Interviewer: What surface does the binder cover on this target, a MarR family transcriptional regulator from Actinomycetota?

The target sequence, possibly one domain of the protein, is: MGFLLSQLGAANAKRFAEILAPVGLEPRQFAVLRHLAQAEGRSQQALADSLRIPPSRMVALIDELEERALVERRLNPDDRRARALFVTEAGREVLGRAMSLGMAHEGALCSVLRPGEREQLLDMLQRVAGSQGLQPGVHPELATGEPPPHP

The starting minibinder, 74 residues long, is: PKLSREEVRRLMRRPFAGMGFYEDLSLEMRYIMYRFVPEADLRKYLREQGLSDEEIDAILEVMKEAAEEYAAAQ

Here is the predicted structure of the unmutated complex.
Amino acid sequence: MGFLLSQLGAANAKRFAEILAPVGLEPRQFAVLRHLAQAEGRSQQALADSLRIPPSRMVALIDELEERALVERRLNPDDRRARALFVTEAGREVLGRAMSLGMAHEGALCSVLRPGEREQLLDMLQRVAGSQGLQPGVHPELATGEPPPHP
Amino acid sequence: PKLSREEVRRLMRRPFAGMGFYEDLSLEMRYIMYRFVPEADLRKYLREQGLSDEEIDAILEVMKEAAEEYAAAQ
């Protein structure tokens, strides 16, 4: 089991990075952009805390996204010390395309499964992940700086 | 005959299982998919998953309602 999980994790991480390359996003940038889109107007610190990303790395990721005009910082009317983060129109278009590619990838990844097996596999993987103390929606590789292994 | 909200939620599990980072399609993920993914791409994906146009319409309506609920809570 463990060797196969390692192989699948590495292969999926590589494939996902290849899928995102045409839209110009690295997997870490996609994760940040997607999470920001869920709750715009939050500070960099709040976003870093929710993703478990070190503050200096979050600054670098936001700077990269802002340089490409995919996110913007606005003055926070409720906290003058911190700027609020927003997704730009260009950022919405890039995120939408990236999510469409990710959705197609997920479908293709699961296409070899019989009807109902995708749900069964998910349930089994969630039970194993829970036994390992993994948190839903929080990728430990973002915290370490290694590329995330998931789409 | 229209599918109930609960029937649609069960129907959504198959095509979207695991798309919320290790979890089922969350309210946040429904909002993001509805708001940012082009409807044509959602429909194409759902057809490829074997869903009928009627089932797809019902799913998209539930996703729209979830996205509106999420946005109102922000």

Designer: It covers a mostly helical surface. The binder's helix 2 lies against target residues R34, A37, Q38, R92, L95 and M99, and its helix 3 meets S100, M103 and R118. Helix 1 also reaches target R118, and the following loop extends to target Q126, P136 and G137. All structures and outcomes here come from computation and interface scoring, not from experiment.

Interviewer: With that design as the reference, how does I32T+Y45V+Y70F fare?

Designer: It comes out behind in the prediction. The smaller threonine keeps target M99 but loses A37 and Q38. Removing the tyrosine hydroxyls goes with losing hydrogen bonds from position 45 to target R118 and from position 70 to the backbone of target Q38. Binder R35 gains a salt bridge to target E40, apparently too little compensation.

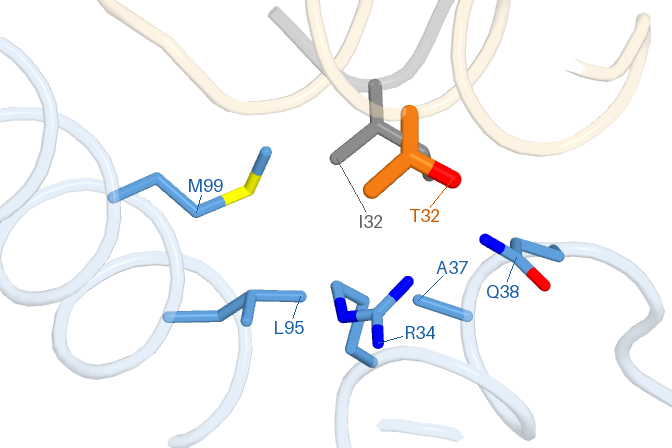
I32T is shown with the old side chain in gray, the new one in orange, and target residues including A37, Q38 and M99 in blue. In every panel, a dashed line is a polar contact in that particular model; the description keeps to bonds found in a majority of the models.

Interviewer: What about L46F, in helix 3?

Designer: It is computed to be unfavorable. Neither side chain has a consistent target contact, and binder M33 and V37 actually gain packing against target methionines. The contacts don't explain this result.

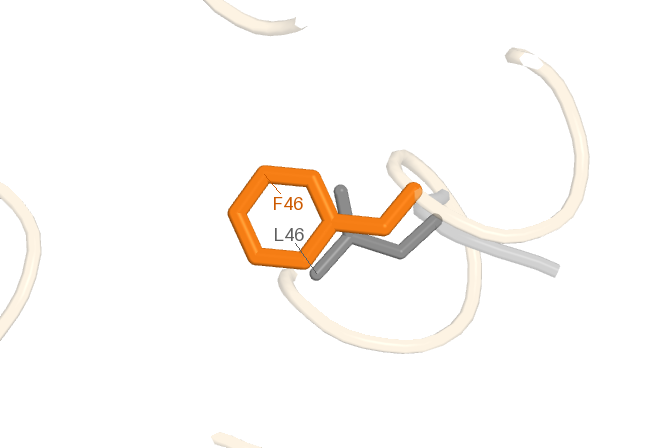
L46F is shown with no target residue near enough to draw.

Interviewer: And P15D+M19Q+F21L, in helix 1 and the following loop?

Designer: That is inferior by the score. Position 15 keeps its backbone hydrogen bond to target R118. Glutamine at 19 holds target M103 but loses E106, while leucine at 21 gives up the ring's contacts with target R34 and G137. Thinner loop packing is a plausible cause, though no substitution is isolated.

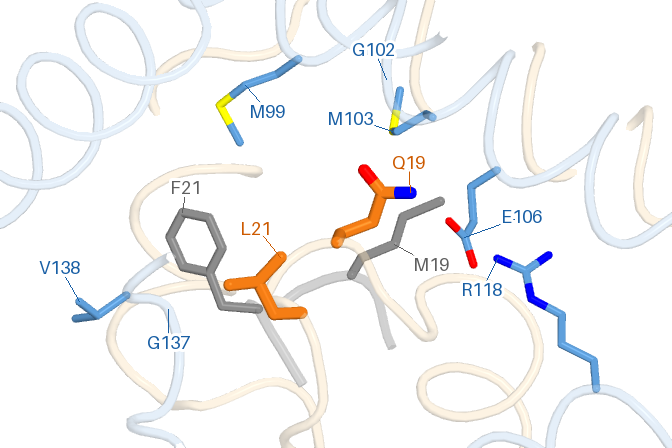
M19Q and F21L appear with target residues including M103, E106 and G137.

Interviewer: What does E23D do in that loop?

Designer: It comes out about level, so the reference stays. Glutamate only grazes target Q126 and P136, and aspartate grazes Q126 alone. The charge is conserved, and there seems to be little contact to lose.

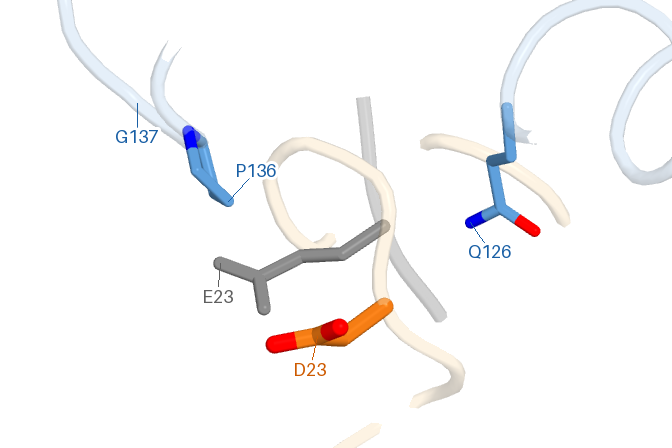
E23D appears beside target Q126, P136 and G137.

Interviewer: How does the round with Y22F+I32R+D41K go?

Designer: It comes out far behind, and the binder cannot be placed reliably. In the reference, Y22 contacts target Q126 and P136, I32 sits against target A37, Q38 and M99, and D41 hydrogen-bonds to target S100. Long positive side chains may fit poorly at 32 and 41, but that is inferred from the old contacts.

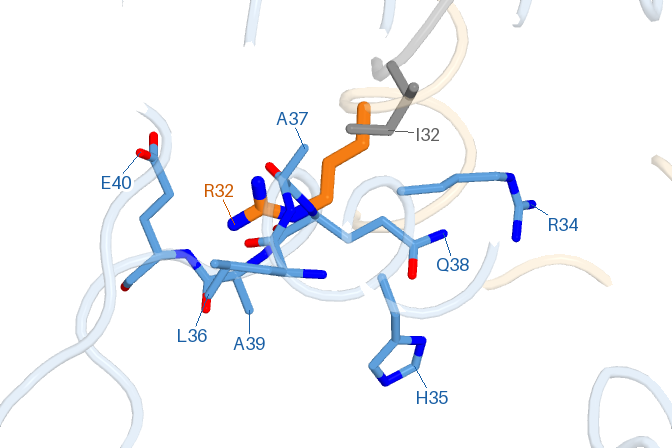
I32R is overlaid on the reference pose near target R34, A37 and Q38.

Interviewer: What happens with R13W+E23L+Y31F?

Designer: The combination is computed to be unfavorable. Tryptophan in helix 1 gains packing on target E119 and L122, and leucine settles against target Q126 and P136. Position 31 in helix 2 still only brushes the target, while binder F21 loses target G137. The contacts give no clear explanation, but added hydrophobic contact evidently doesn't guarantee improvement.

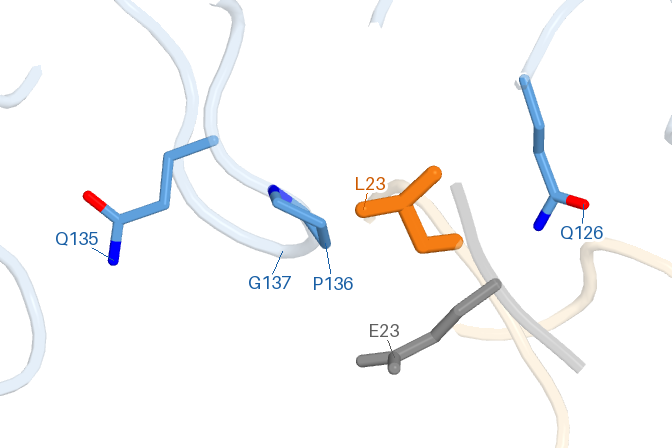
E23L is drawn with target Q126, Q135, P136 and G137.

Interviewer: And F36M+V37H+Y70T?

Designer: By the score it is far inferior, with no dependable pose. Originally F36 rests on target A37, R92 and L95, V37 in the next loop on target M99, and Y70 in helix 4 hydrogen-bonds to target Q38. Removing both rings while putting a polar histidine beside methionine may disturb several supports together.

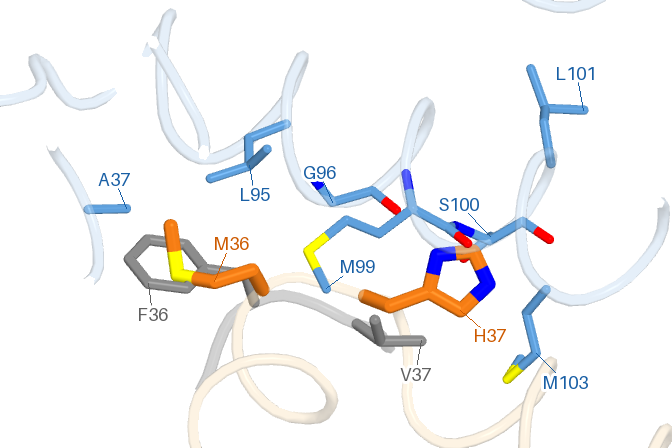
F36M and V37H are overlaid on the reference pose near target A37, L95 and M99.

Interviewer: Where does F16Q+I32L+R35L land?

Designer: Far behind in the prediction, and its placement is uncertain. Binder F16 in helix 1 only skims target M103 and R118, though it could support the binder's fold. Leucine changes the branching at 32, and R35L removes a positive charge near target R92. Any relief of repulsion is apparently outweighed, but the responsible substitution is unknown.

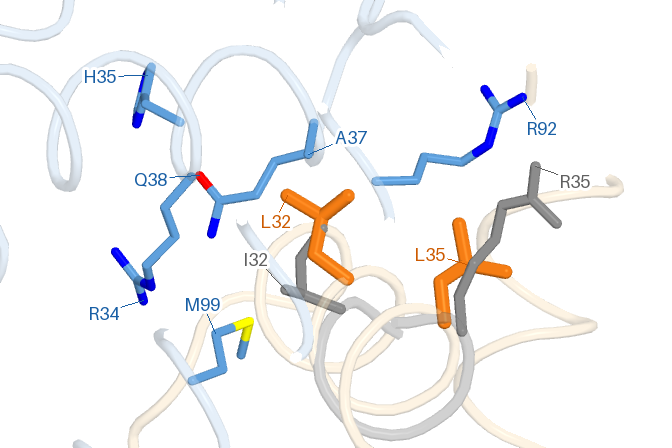
I32L and R35L are overlaid on the reference pose near target A37, Q38, R92 and M99.

Interviewer: What of F21D+D24Y+Y45W?

Designer: It is inferior by the score, and the model settles on no trustworthy pose. Aspartate replaces the ring lying against target R34 and G137, and tryptophan replaces the tyrosine that hydrogen-bonds to target R118. Either could hurt. Loop residue D24 has no regular target partner, so the tyrosine's effect there is hard to judge.

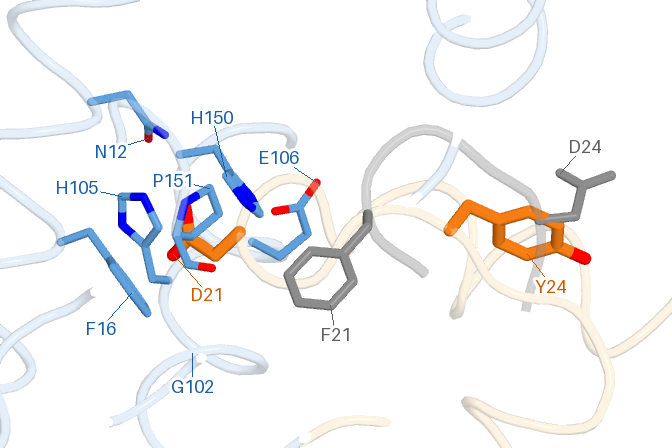
F21D and D24Y are overlaid on the reference pose with target residues including G102, H105 and E106.

Interviewer: And D24N alone?

Designer: It is computed to be roughly neutral and isn't kept. Asparagine removes the charge and makes only glancing contact with target L122, suggesting that this side chain contributes little here.

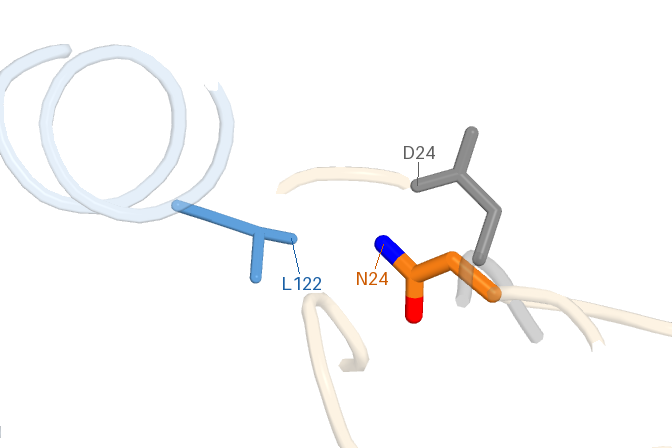
D24N is shown beside target L122.

Interviewer: How does Y22R+V37I+Y45R compare?

Designer: It is computed to be strongly unfavorable, with no reliable arrangement of the complex. The reference tyrosines lie against target P136 and M103, and flexible, charged arginines may replace those rings poorly. Arginine at 45 could also repel target R118, while isoleucine adds bulk beside target M99. These remain possibilities.

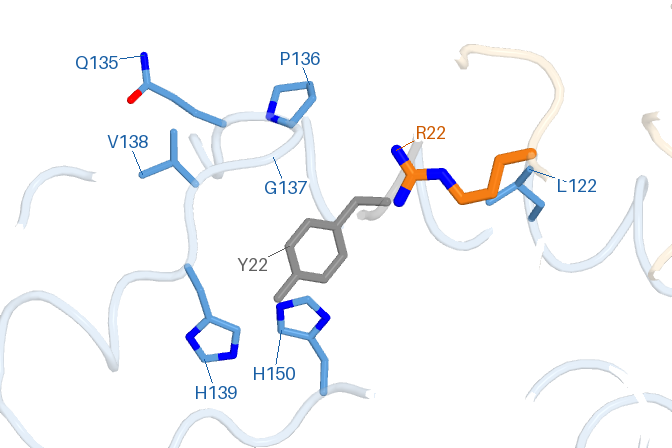
Y22R is overlaid on the reference pose near target Q135, P136 and G137.

Interviewer: What does M29Y do in helix 2?

Designer: It roughly ties with the reference, which is still the starting design. Both methionine and tyrosine lean on target R34, and the ring finds no additional partner.

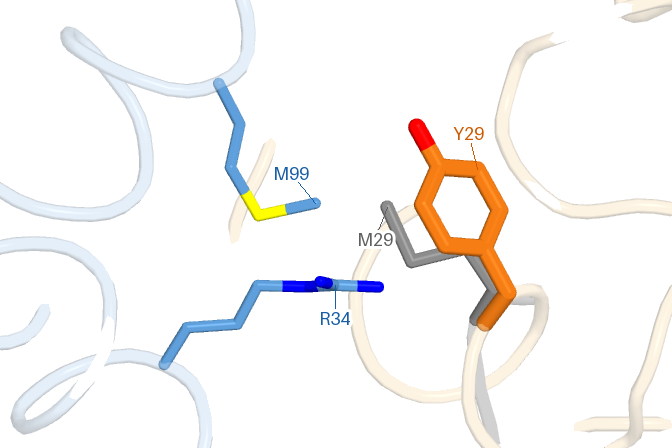
M29Y appears with target R34 and M99.

Interviewer: And F36K, in the same helix?

Designer: It comes out far ahead in the prediction and becomes the reference. Where phenylalanine lay against target A37, R92 and L95, lysine forms salt bridges with target E89 and E93, and the pose shifts. Binder R14 gains a salt bridge to target E119, M19 reaches target M99, and D24 makes a backbone hydrogen bond to target Q38. Binder P15 and A17 lose their backbone bonds to target R118. This substitution alone produces the gain, probably because pairing with the acidic patch favors a different seating of the whole binder.

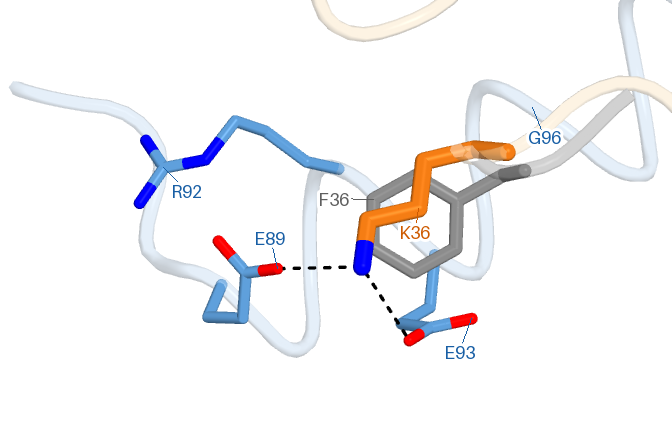
F36K is shown near target E89, R92, E93 and G96, with the old binder overlaid on the new pose.

Interviewer: From that reference, what does G20R+F21P+I32W give?

Designer: A design far inferior by the score, whose pose is unresolved. In the shifted reference, G20 makes a backbone hydrogen bond to target R34, F21 lies on target R34 and M99, and I32 now meets target R92 and L95. Replacing glycine and introducing proline could distort the loop, while tryptophan may crowd the helix contact.

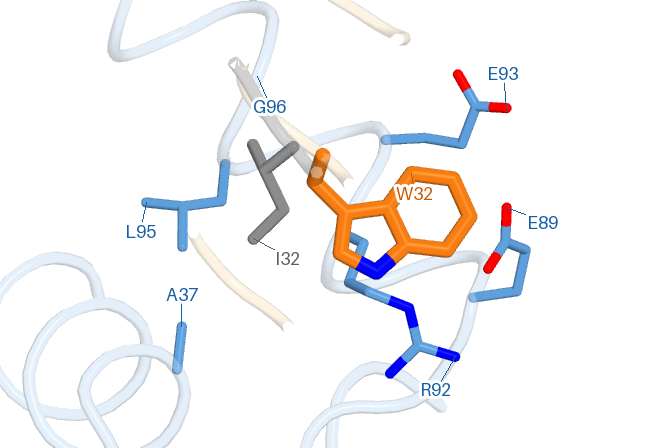
I32W is overlaid on the reference pose near target A37, R92 and L95.

Interviewer: How about P15V+Y22D+L46F?

Designer: That is computed to be favorable, and all three substitutions enter the reference. Positions 15 and 46 have no persistent target contact before or after. Aspartate at 22 keeps target P136 but loses Q126. Elsewhere, binder M29 gains packing on target R34, and Y45 loses target E106. These changes don't clearly explain the gain. L46F alone was unfavorable in the starting design, so it may act differently in this pose or simply be carried by its companions.

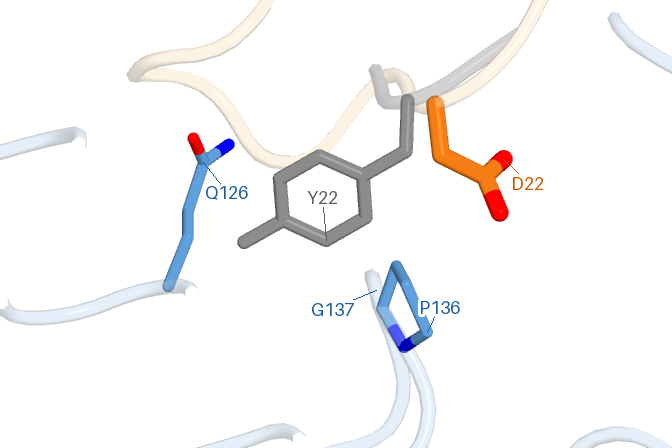
Y22D is drawn with target Q126, P136 and G137.

Interviewer: What happens with L25K, in the loop before helix 2?

Designer: The prediction puts it far behind. Either side chain only brushes target Q38, but binder M19 loses target M99 and G102, and D22 loses target P136, despite some gains elsewhere. Leucine may help hold the loop in shape, a job that a charged lysine would do poorly.

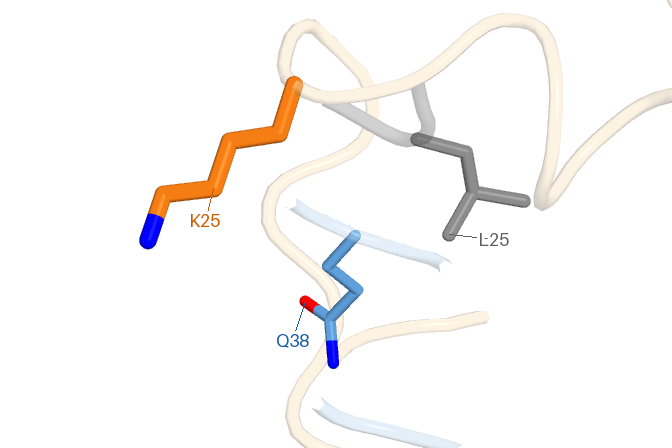
L25K is shown beside target Q38, with the old binder overlaid on the new pose.

Interviewer: And D22E?

Designer: It is about even by the score, so aspartate stays. Both acidic side chains rest against target P136, and the extra length appears to add nothing.

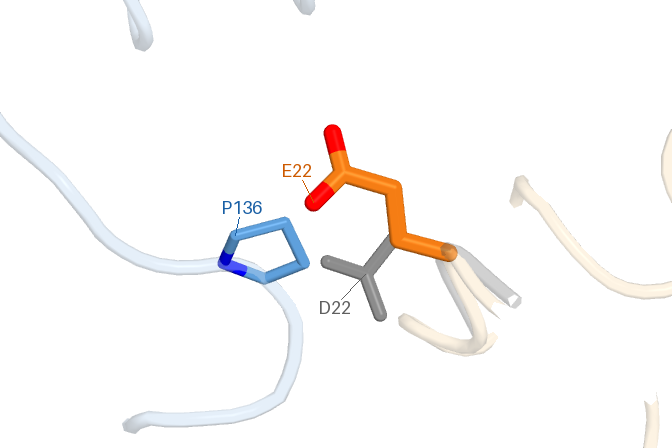
D22E appears beside target P136.

Interviewer: Which design is best overall?

Designer: The one carrying P15V+Y22D+F36K+L46F, which is far superior to the start by the score and has a confidently predicted interface.

Its sequence is: PKLSREEVRRLMRRVFAGMGFDEDLSLEMRYIMYRKVPEADLRKYFREQGLSDEEIDAILEVMKEAAEEYAAAQ

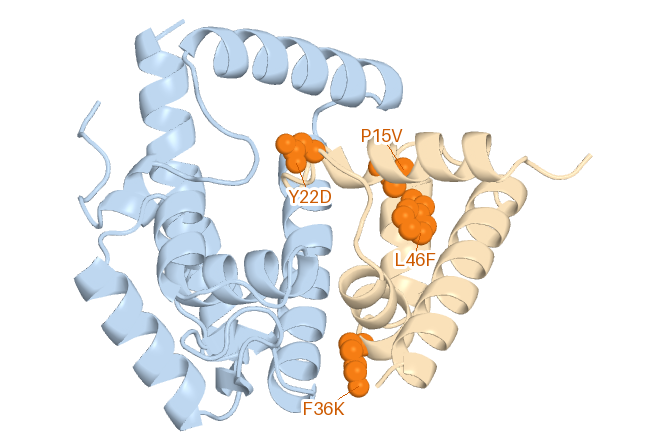
The whole final complex shows the target in pale blue, the binder in pale orange, and side chains that differ from the start as orange spheres.

Interviewer: So what does this target want from a binder?

Designer: The predictions most clearly favor a positive side chain, here lysine, at binder position 36, facing target E89 and E93. Around it, binder Y31 hydrogen-bonds to target E89, while E28 forms a salt bridge and Y70 a hydrogen bond with target R92. Binder D41 hydrogen-bonds to target S100.

Beside those polar contacts, the favored model has nonpolar packing. Binder I32 meets target R92 and L95, and binder M19, F21, M33, L42 and Y45 cover the patch formed by target M99 and M103. The binder's loop adds backbone hydrogen bonds from M19 and G20 to target R34, and from D24 and S26 to target Q38. Most of these roles rest on the modelled structure and on combined substitutions, so they are less certain than the lysine's.

The predictions tolerate conservative changes at binder positions 22, 23 and 24, and tyrosine at 29, without rewarding them. They disfavor lysine in place of L25, even though it hardly contacts the target, and every combination tried that replaces F21, I32 or Y45. They favor keeping those hydrophobic and aromatic side chains while matching the target's acidic patch with a positive charge.